The starting design is a nanobody of 122 residues, set against the competence protein ComK from Staphylococcus. Any effect on binding described here comes from a computer model's assessment of the interface, and the structures too are computed rather than measured.

The target sequence is: MTPIAKLLYFKSVIGPENLTISQFTTHQFTYPSTINNTLHYFLETHQKSYTLQIKQARQILKIRKFVPIYVKKDIILFPLKTQRAPIQYYINAHMITGLKSQGPQTIIFFENGFHITN

The starting nanobody is: EVQLQASGGGLVQAGGSLRLSCAASGSIFNYFRMAWYRQSPGKERELVAKSIFGFTYYADSVKGRFTISNDAAKNTVDLQMNSLKPEDTAVYYCNAFSLAKRGGGLDLSDVWGQGTQVTVSS

Co-folded model of the target and the binder:
Amino acid sequence: MTPIAKLLYFKSVIGPENLTISQFTTHQFTYPSTINNTLHYFLETHQKSYTLQIKQARQILKIRKFVPIYVKKDIILFPLKTQRAPIQYYINAHMITGLKSQGPQTIIFFENGFHITN
Amino acid sequence: EVQLQASGGGLVQAGGSLRLSCAASGSIFNYFRMAWYRQSPGKERELVAKSIFGFTYYADSVKGRFTISNDAAKNTVDLQMNSLKPEDTAVYYCNAFSLAKRGGGLDLSDVWGQGTQVTVSS
């Protein structure tokens, strides 16, 4: 039986060429694009529109900022950024199991034991 | 400081129902994830149900019998438990992931309530 790949997050790698890492429980991919462009592409591969998902989420949740993006039942992408920085992550809220404060940062834990620090 | 307070536990016969409530000291709309966990003696705490941005998820053992919901009027997250079985006997805990803005960033935290005992007799 092959382990099932589950999406944990997208991470922006800012540099001379913008890259986006998609991290799964089993592997990762690197996309040669910004995190926003990568999300548009990812949503299209799931037959979704980025603009439509944002509009729908704002209507349903009555929020204007830090809007989650519904892709499917087990993938709900939530943006993370630090103060005065561009978005560094879209995390899959479905896979989060815990949060821990560590000074000015938060450690975000996932089902597979991975973590990120924001 | 945000606090959670779970209530509604008790003793009930198999086949019966109970409704647990988790009262929040701040607005429940500041929480993007709310969850109920349970822990039986000698076992690890397990997820029972969660609500993430209003989407609900259930453990297989309770699916179809339990319903997680928000009550905006009471500012609570409730767990309606129907068709209870002796296996559902446990201490039930509520948990929330809060979201707060600070400057241009986000402050995330993990909050737990005190447990409430549910005992289902045969």
């Amino acid at each position: 039986m092959t382990p099932i790949a589950k999406l944990l997050y997208f991470k922006s790698v800012i540099g001379p060429e913008n890259l986006t890492i998609s991290q799964f429980t089993t592997h990762q991919f690197t996309y040669p694009s910004t995190i926003n462009n990568t999300l548009h592409y990812f949503l299209e591969t799931h037959q979704k529109s980025y603009t439509l998902q944002i509009k729908q989420a704002r209507q349903i949740l009555k929020i204007r900022k830090f809007v989650p993006i519904y892709v499917k039942k087990d993938i709900i992408l939530f943006p993370l950024k630090t103060q005065r920085a561009p978005i560094q992550y879209y995390i899959n809220a479905h896979m989060i199991t815990g949060l821990k404060s560590q000074g000015p940062q938060t450690i975000i834990f996932f089902e597979n034991g991975f973590h990120i620090t924001n | 400081e945000v606090q959670l307070q779970a209530s509604g536990g008790g003793l009930v016969q198999a086949g019966g129902s109970l409704r647990l409530s988790c009262a929040a000291s701040g607005s429940i709309f500041n929480y993007f994830r709310m969850a109920w966990y349970r822990q039986s003696p000698g076992k690890e705490r397990e997820l029972v149900a969660k609500s993430i941005f209003g989407f609900t998820y259930y453990a297989d053992s309770v699916k179809g019998r339990f319903t997680i919901s928000n009550d905006a009027a009471k500012n609570t997250v409730d767990l309606q438990m129907n068709s209870l079985k002796p296996e559902d006997t446990a201490v039930y805990y509520c948990n929330a992931f809060s979201l707060a803005k600070r400057g241009g960033g986000l402050d995330l935290s993990d909050v737990w309530g005190q447990g409430t005992q549910v005992t289902v007799s045969s």

Numbering runs sequentially along each chain, without an antibody scheme. The nanobody sits mainly on two loops. In CDR2, I52, F53 and F55 cover a greasy patch formed by the target's P68, Y70, I76, F78 and A93, while K50 and Y57 hydrogen-bond to target backbone. In CDR3, F97, L99, L106 and L108 spread over the target's F66, F78, I96, L99 and I108, and D110 bonds to the backbone of the target's L99. Each step mutates the best design so far and is compared with it.

Does F to N at position 97 hurt binding? Yes, it is predicted to hurt badly. The binder's F97 lies across the target's I96, G98 and L99, and with asparagine the model cannot settle on a placement for the nanobody. A small polar amide is probably poor cover for this nonpolar stretch, so F97 stays.

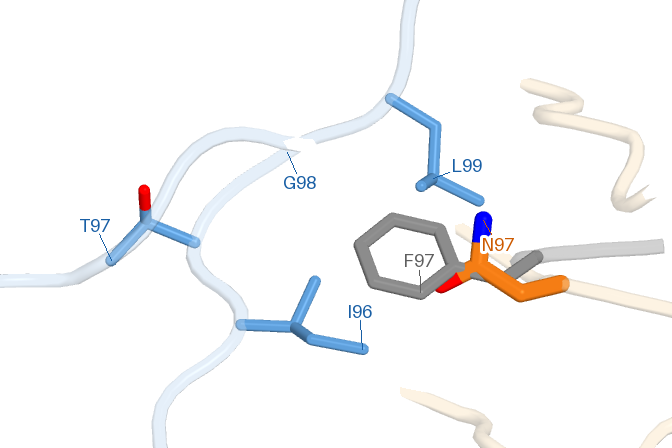
F to N at position 97, with the old side chain in gray, the new one in orange and the target's I96, T97, G98 and L99 in blue. The close-ups each come from a single predicted structure, whose polar contacts are dashed; a bond that most other predictions lack is treated as absent in the text.

Should we expect a boost from K to E at position 50, I to P at 52, G to S at 103 and G to F at 104? No, expect a steep decline. The binder's K50 bonds to the backbone of target H94, I52 rests against target I76, A93 and H94, and G104's backbone bonds to target K81. The mutant has no reliable docking. Charge reversal, a rigid proline or a bulky ring replacing glycine could each be responsible.

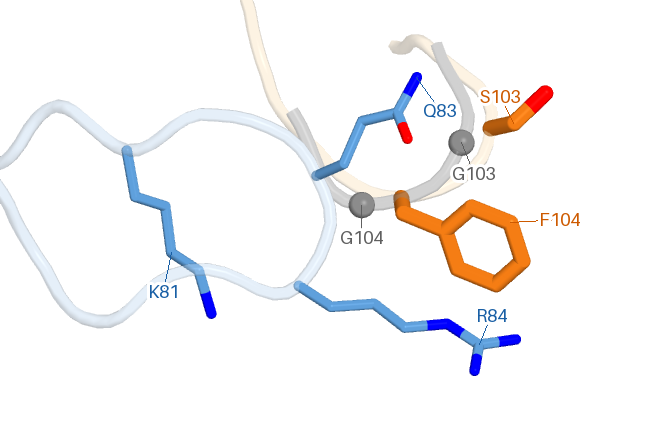
G to F at position 104 and G to S at 103, near the target's K81, Q83 and R84.

How about I to Y at position 52, G to L at 104, G to W at 105 and D to L at 110: gain, loss or wash? A large predicted loss. The binder's I52 is already nestled against the target, both glycines run close to target K81, and D110 supplies a hydrogen bond that leucine's side chain cannot. No trustworthy arrangement emerges, perhaps because of the added bulk.

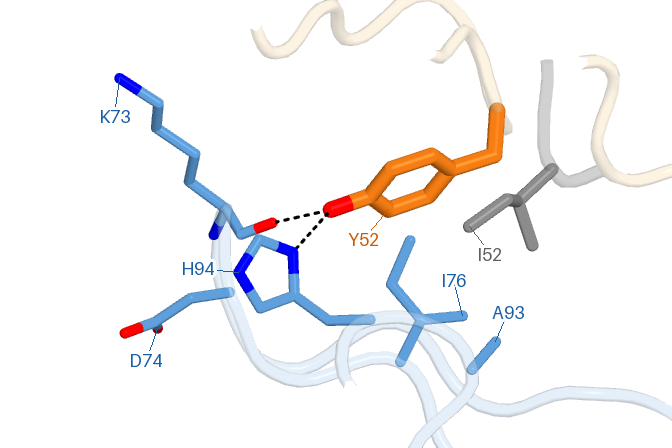
I to Y at position 52, beside the target's I76, A93 and H94.

Is binding harmed by T to A at position 56, R to V at 102, L to I at 106 and D to T at 110? No, predicted binding is essentially unchanged. The binder's I106 keeps target F66 and F78, adds L80 and makes a backbone bond with K81, but T110 gives up the bond to target L99. Positions 56 and 102 remain peripheral. Gains and losses may cancel, and nothing is carried forward.

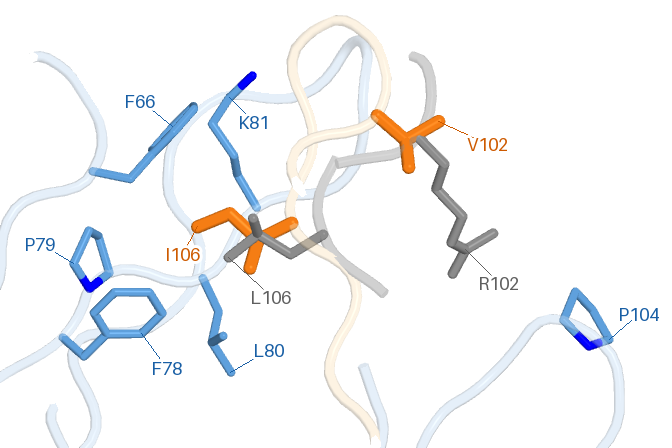
L to I at position 106 and R to V at 102, with the target's F66, F78, L80, K81 and P104.

Is a boost likely from F to H at position 32, F to R at 53, G to F at 103 and L to I at 108? No, the prediction drops sharply, and the model loses any firm placement. The binder's F53 had covered target P68 and F78, and its L108 had met target L99 and I108. Arginine on that greasy patch is a plausible culprit, though the mutations cannot be separated.

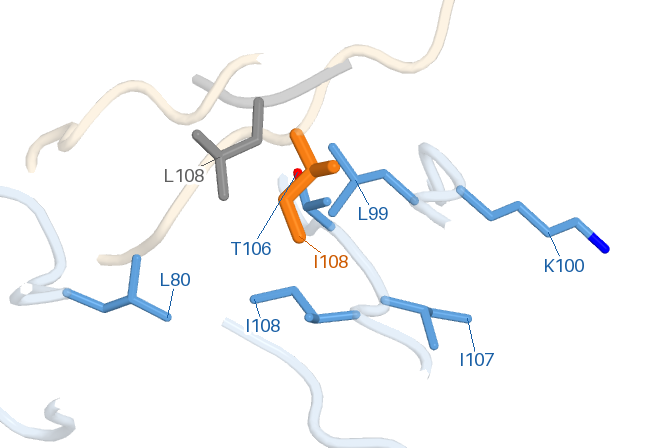
L to I at position 108, overlaid on the earlier design's pose near the target's L80, L99, T106 and I108.

Gain, loss or wash for F to L at both positions 53 and 55, G to A at 103 and G to N at 105? A predicted loss. The leucines keep the rings' partners, the binder's L53 adds target L61, and its F32 picks up target F78. Positions 103 and 105 contribute little before or after. The contacts don't explain the decline, although leucine may cover the patch less fully.

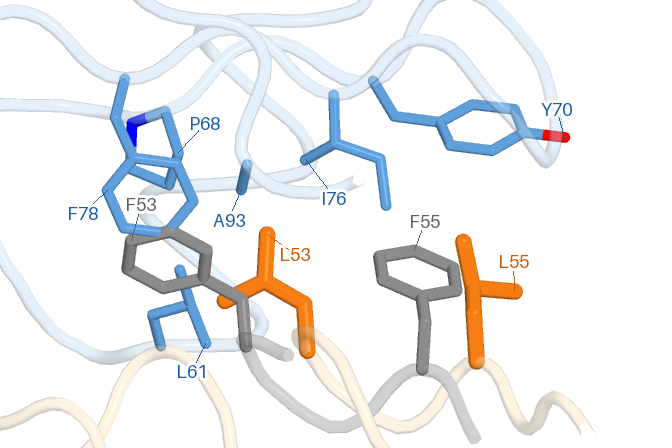
F to L at positions 53 and 55, against the target's L61, P68, Y70, I76 and F78.

Do R to I at position 33, F to H at 53, L to Y at 99 and G to P at 105 hurt? Yes, severely, in the model, which finds no convincing way to dock this variant. The binder's F53 and L99 both touched target F78, and both become more polar. Proline also restricts a flexible CDR3 position, so there are several suspects.

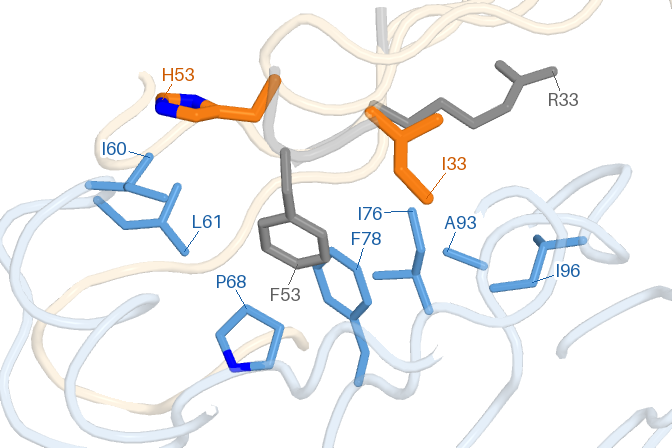
F to H at position 53 and R to I at 33, with the target's L61, P68, F78 and I96.

Should we expect D to E at position 110 to boost binding? Yes, a boost is likely. Both acids touch the target's L99 and hydrogen-bond to its backbone, so the contacts alone show no reason. Glutamate's extra carbon may let it make that bond more comfortably. E110 is carried forward.

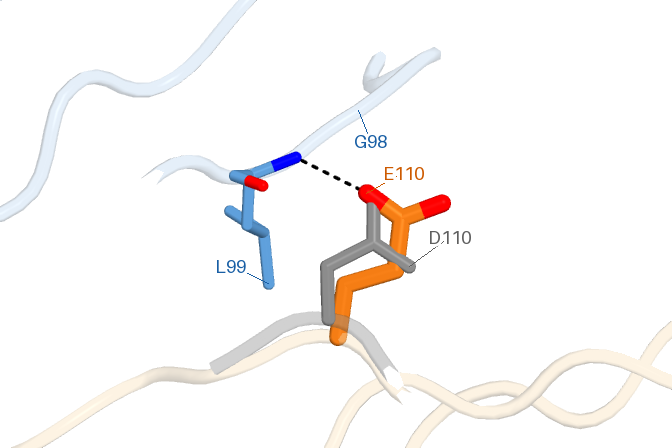
D to E at position 110, next to the target's G98 and L99.

A quick check on F to K at position 53: gain, loss or wash? A heavy computed loss. In the best design so far, the binder's ring touches target L61, P68, I76 and F78. Lysine keeps only L61 and F78, and other contacts shift, with the binder's I52 leaving target H94 and its L106 leaving F78. This lone mutation suggests the patch wants a broad nonpolar side chain.

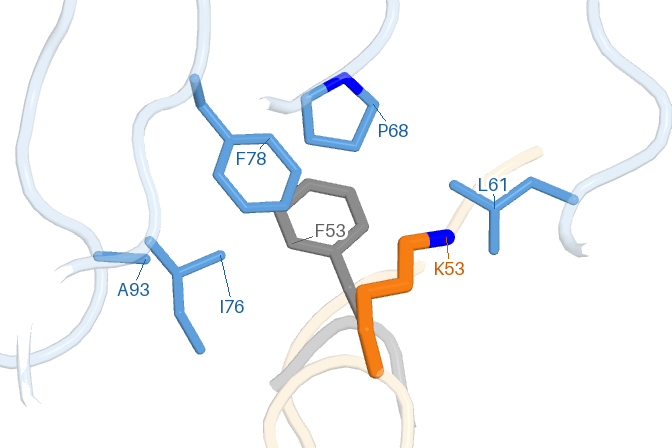
F to K at position 53, among the target's L61, P68, I76, F78 and A93.

Does K to D at position 101 hurt binding? No, it is predicted to help. The binder's lysine leaned on target F66, whereas aspartate forms a salt bridge with the neighboring K65. Offering that target lysine an opposite charge is the likely benefit, and D101 is kept.

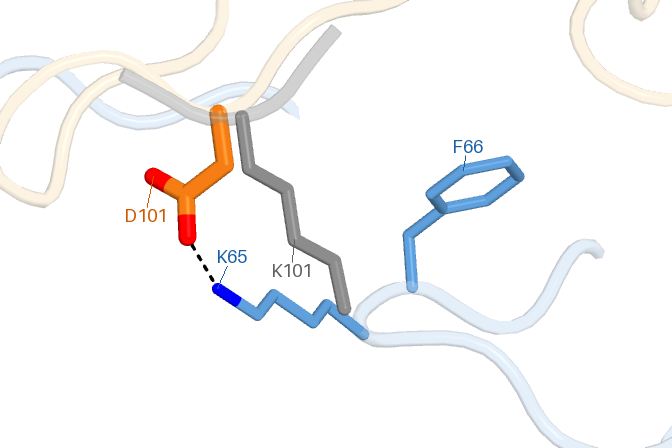
K to D at position 101, beside the target's K65 and F66.

Can we expect a boost from F to M at position 97? No, expect a decline. Methionine reaches the same target residues, I96, G98 and L99, so the contacts leave the drop unexplained. A flexible chain may fit here less snugly than a flat ring, and F97 stays.

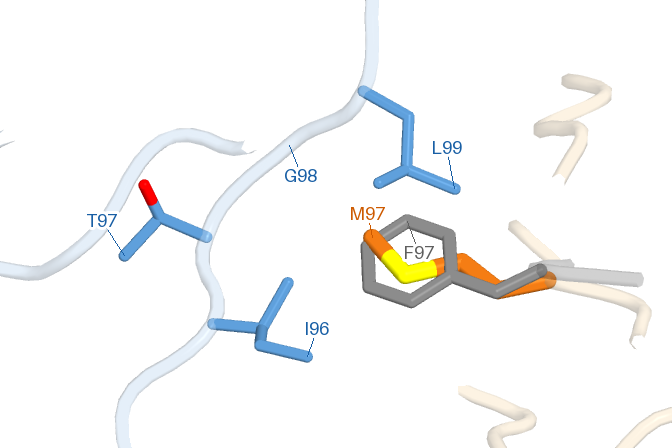
F to M at position 97, over the target's I96, T97, G98 and L99.

What do N to V at position 30, F to Y at 53, D to Y at 101 and G to I at 104 add up to? A modelled loss. The binder's Y53 no longer meets target F78, and Y101 rests against target K65 and F66 without the salt bridge. Positions 30 and 104 offer little in return. Either missing interaction could account for the result.

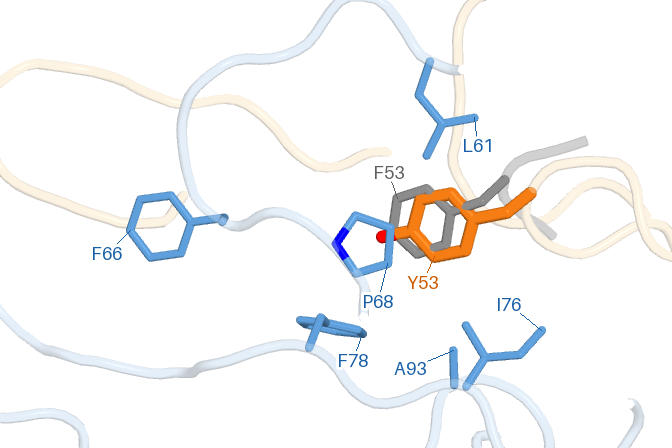
F to Y at position 53, with the target's L61, P68, I76 and F78.

Does G to R at position 103 do any harm? No, predicted binding stays about level. The glycine only grazes target Q83, and arginine finds no lasting partner, although the binder's L106 gains a backbone bond with target L80. The side chain probably faces solvent, and the mutation is not kept.

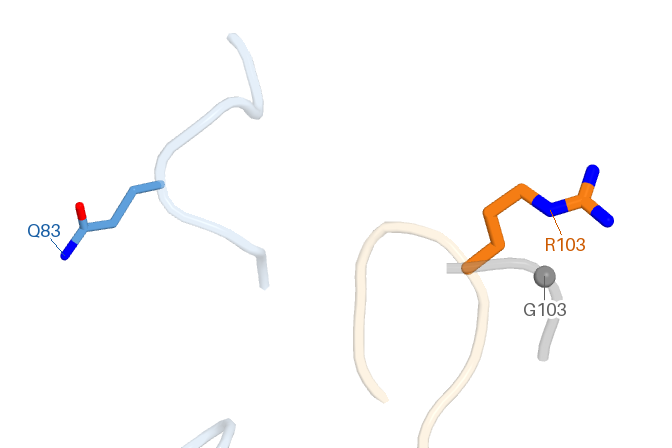
G to R at position 103, near the target's Q83.

Should binding improve with N to I at position 30, F to V at 55, G to S at 105 and L to T at 106? Yes, the model expects it to. The binder's L106 has only glancing contacts by now, whereas T106 meets target F66 and L80 and bonds to the backbone of K81 through both side chain and backbone. Its neighbor S105 touches target T82 and bonds to the backbone of Q83.

Elsewhere, the binder's I30 finds target I63, and V55 retains target Y70 and I76. Small hydroxyl side chains seem well suited to exposed backbone, but the credit belongs to the set, and all four are carried forward.

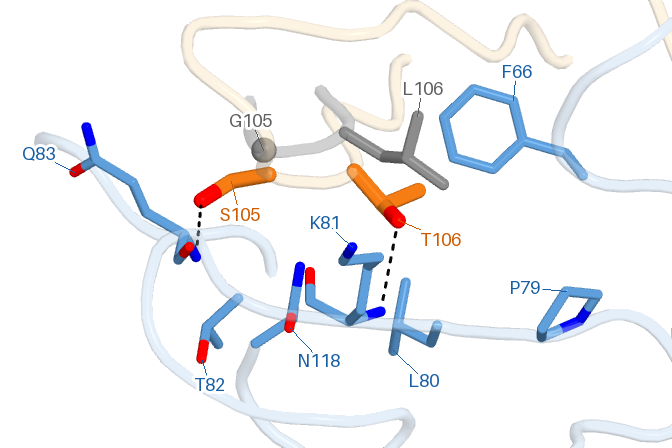
L to T at position 106 and G to S at 105, along the target's F66, L80, K81, T82 and Q83.

Gain, loss or wash for I to R at position 30, D to K at 101, L to I at 108 and E to D at 110? A large loss is predicted. The binder's R30 leaves target I63, and K101 puts a like charge beside target K65. Its I108 loses target F78, L80 and I108, while D110 drops the bond to target L99. Two of these mutations undo earlier gains, which fits the outcome.

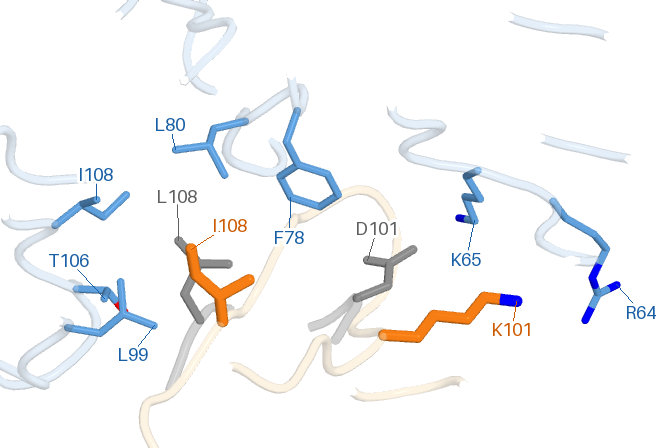
L to I at position 108 and D to K at 101, with the target's K65, F78, L80, L99 and I108.

Does F to M at position 97 hurt in the present background? No, this time the prediction hardly moves. Methionine keeps target I96, G98 and L99 and loses only T97. The mutations adopted since it was last tried may make the ring less important, but with no clear gain F97 remains.

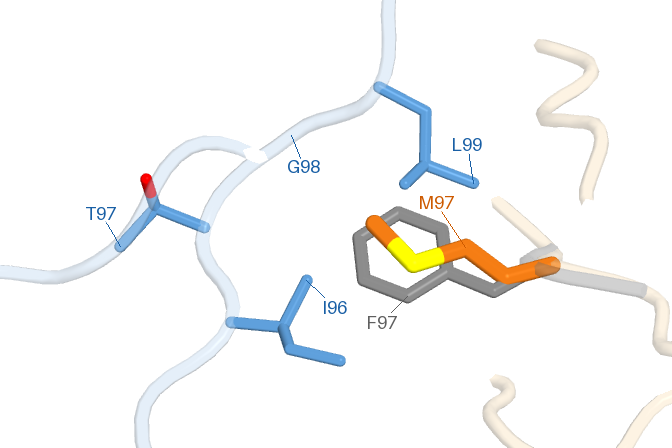
F to M at position 97 in the updated design, beside the target's I96, T97, G98 and L99.

Should we expect a boost from I to N at position 28, I to V at 52, F to M at 97 and A to S at 100? Yes, a boost is predicted. The mutated residues gain no contacts: the binder's V52 sheds target H94, M97 sheds target T97, and N28 and S100 stay marginal.

The additions come elsewhere, as the binder's K50 forms a salt bridge with target E111, R33 bonds to the backbone of target I96, and I30 meets target F66. Slimmer side chains may let the nanobody settle differently. All four mutations are kept.

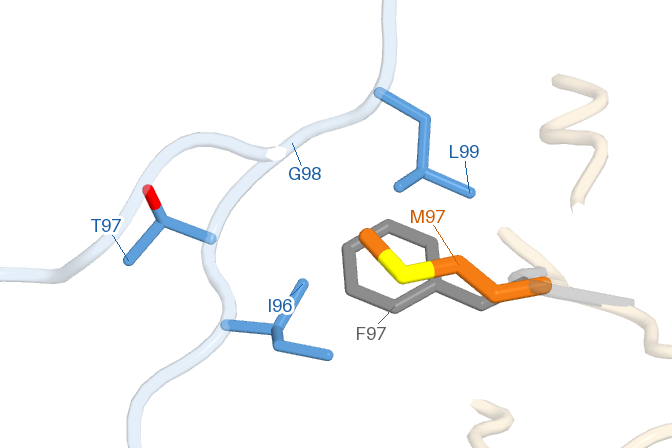
F to M at position 97, shown against the target's I96, T97, G98 and L99.

Where do F to P at position 32, D to E at 101, T to V at 106 and D to E at 107 leave us? With a major predicted loss. The binder's P32 abandons target A93 and I96, and V106, similar to threonine in shape but lacking its hydroxyl, loses the bonds to target K81 and N118. The salt bridge to target E111 also goes. The binder's E101 still pairs with target K65 and position 107 is peripheral, so suspicion falls on 32 and 106.

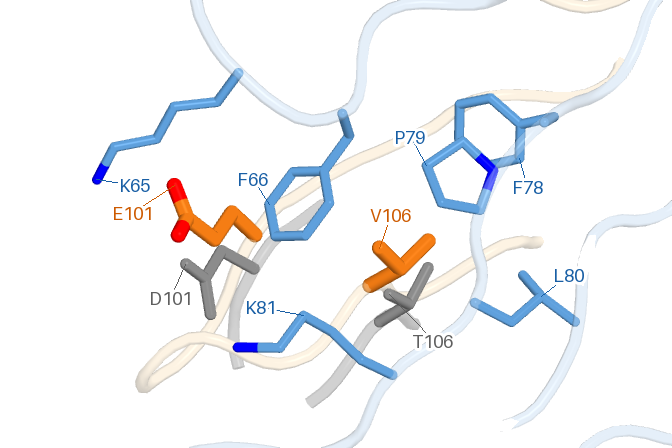
T to V at position 106 and D to E at 101, with the target's K65, F66, F78, L80 and K81.

Does T to M at position 56 hurt binding? No, the model sees essentially no change. The binder's T56 bonds to target K73 through its backbone, while methionine only brushes that residue. This contact seems to matter little, and the mutation is not kept.

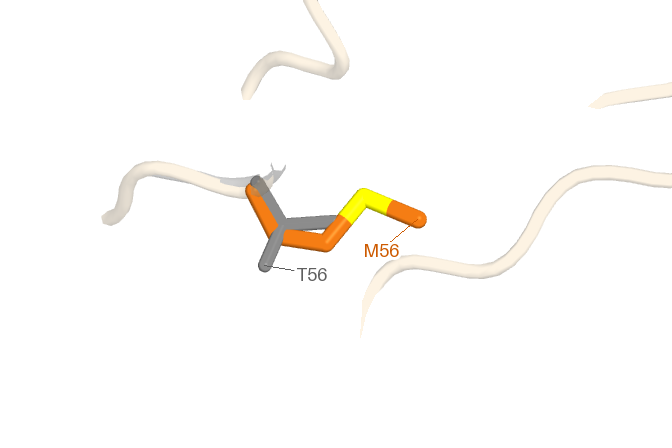
T to M at position 56, with no target residue close enough to be drawn.

The best design overall is the one that introduced N28, V52, M97 and S100, on top of I30, V55, D101, S105, T106 and E110. It is predicted to bind far better than the start, and the model is confident in its interface.

Its sequence is: EVQLQASGGGLVQAGGSLRLSCAASGSNFIYFRMAWYRQSPGKERELVAKSVFGVTYYADSVKGRFTISNDAAKNTVDLQMNSLKPEDTAVYYCNAMSLSDRGGSTDLSEVWGQGTQVTVSS

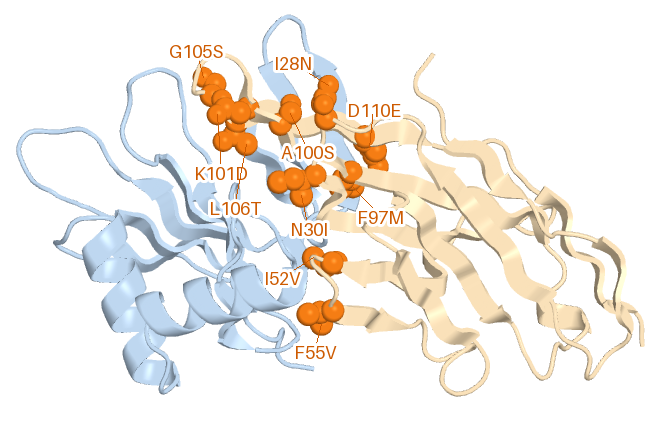
The final complex, with the target in pale blue, the binder in pale orange and side chains that differ from the start as orange spheres.

The predictions favor a nonpolar core with well-placed polar partners around it. Binder position 53 suits phenylalanine, covering the target's L61, P68, Y70, I76, F78 and A93, and valines suffice beside it at 52 and 55. Position 97 suits phenylalanine or, in the later designs, methionine over target I96 to L99. The binder's I30, F32, L99 and L108 complete the nonpolar surface.

Around that core, the model prefers aspartate at binder position 101 facing target K65, and glutamate at 110 reaching the backbone of target L99. The best design also pairs its K50 with target E111 and lays S105 and T106 along the backbone of target K81 to Q83, though these were never tested singly.

The clearest things to avoid, by these predictions, are lysine at binder position 53 or 101 and asparagine at 97. Prolines in the binding loops, bulky residues at 104 and isoleucine at 108 appear only in combinations that fared worse, so they call for caution, while single mutations at 56 and 103 make little predicted difference.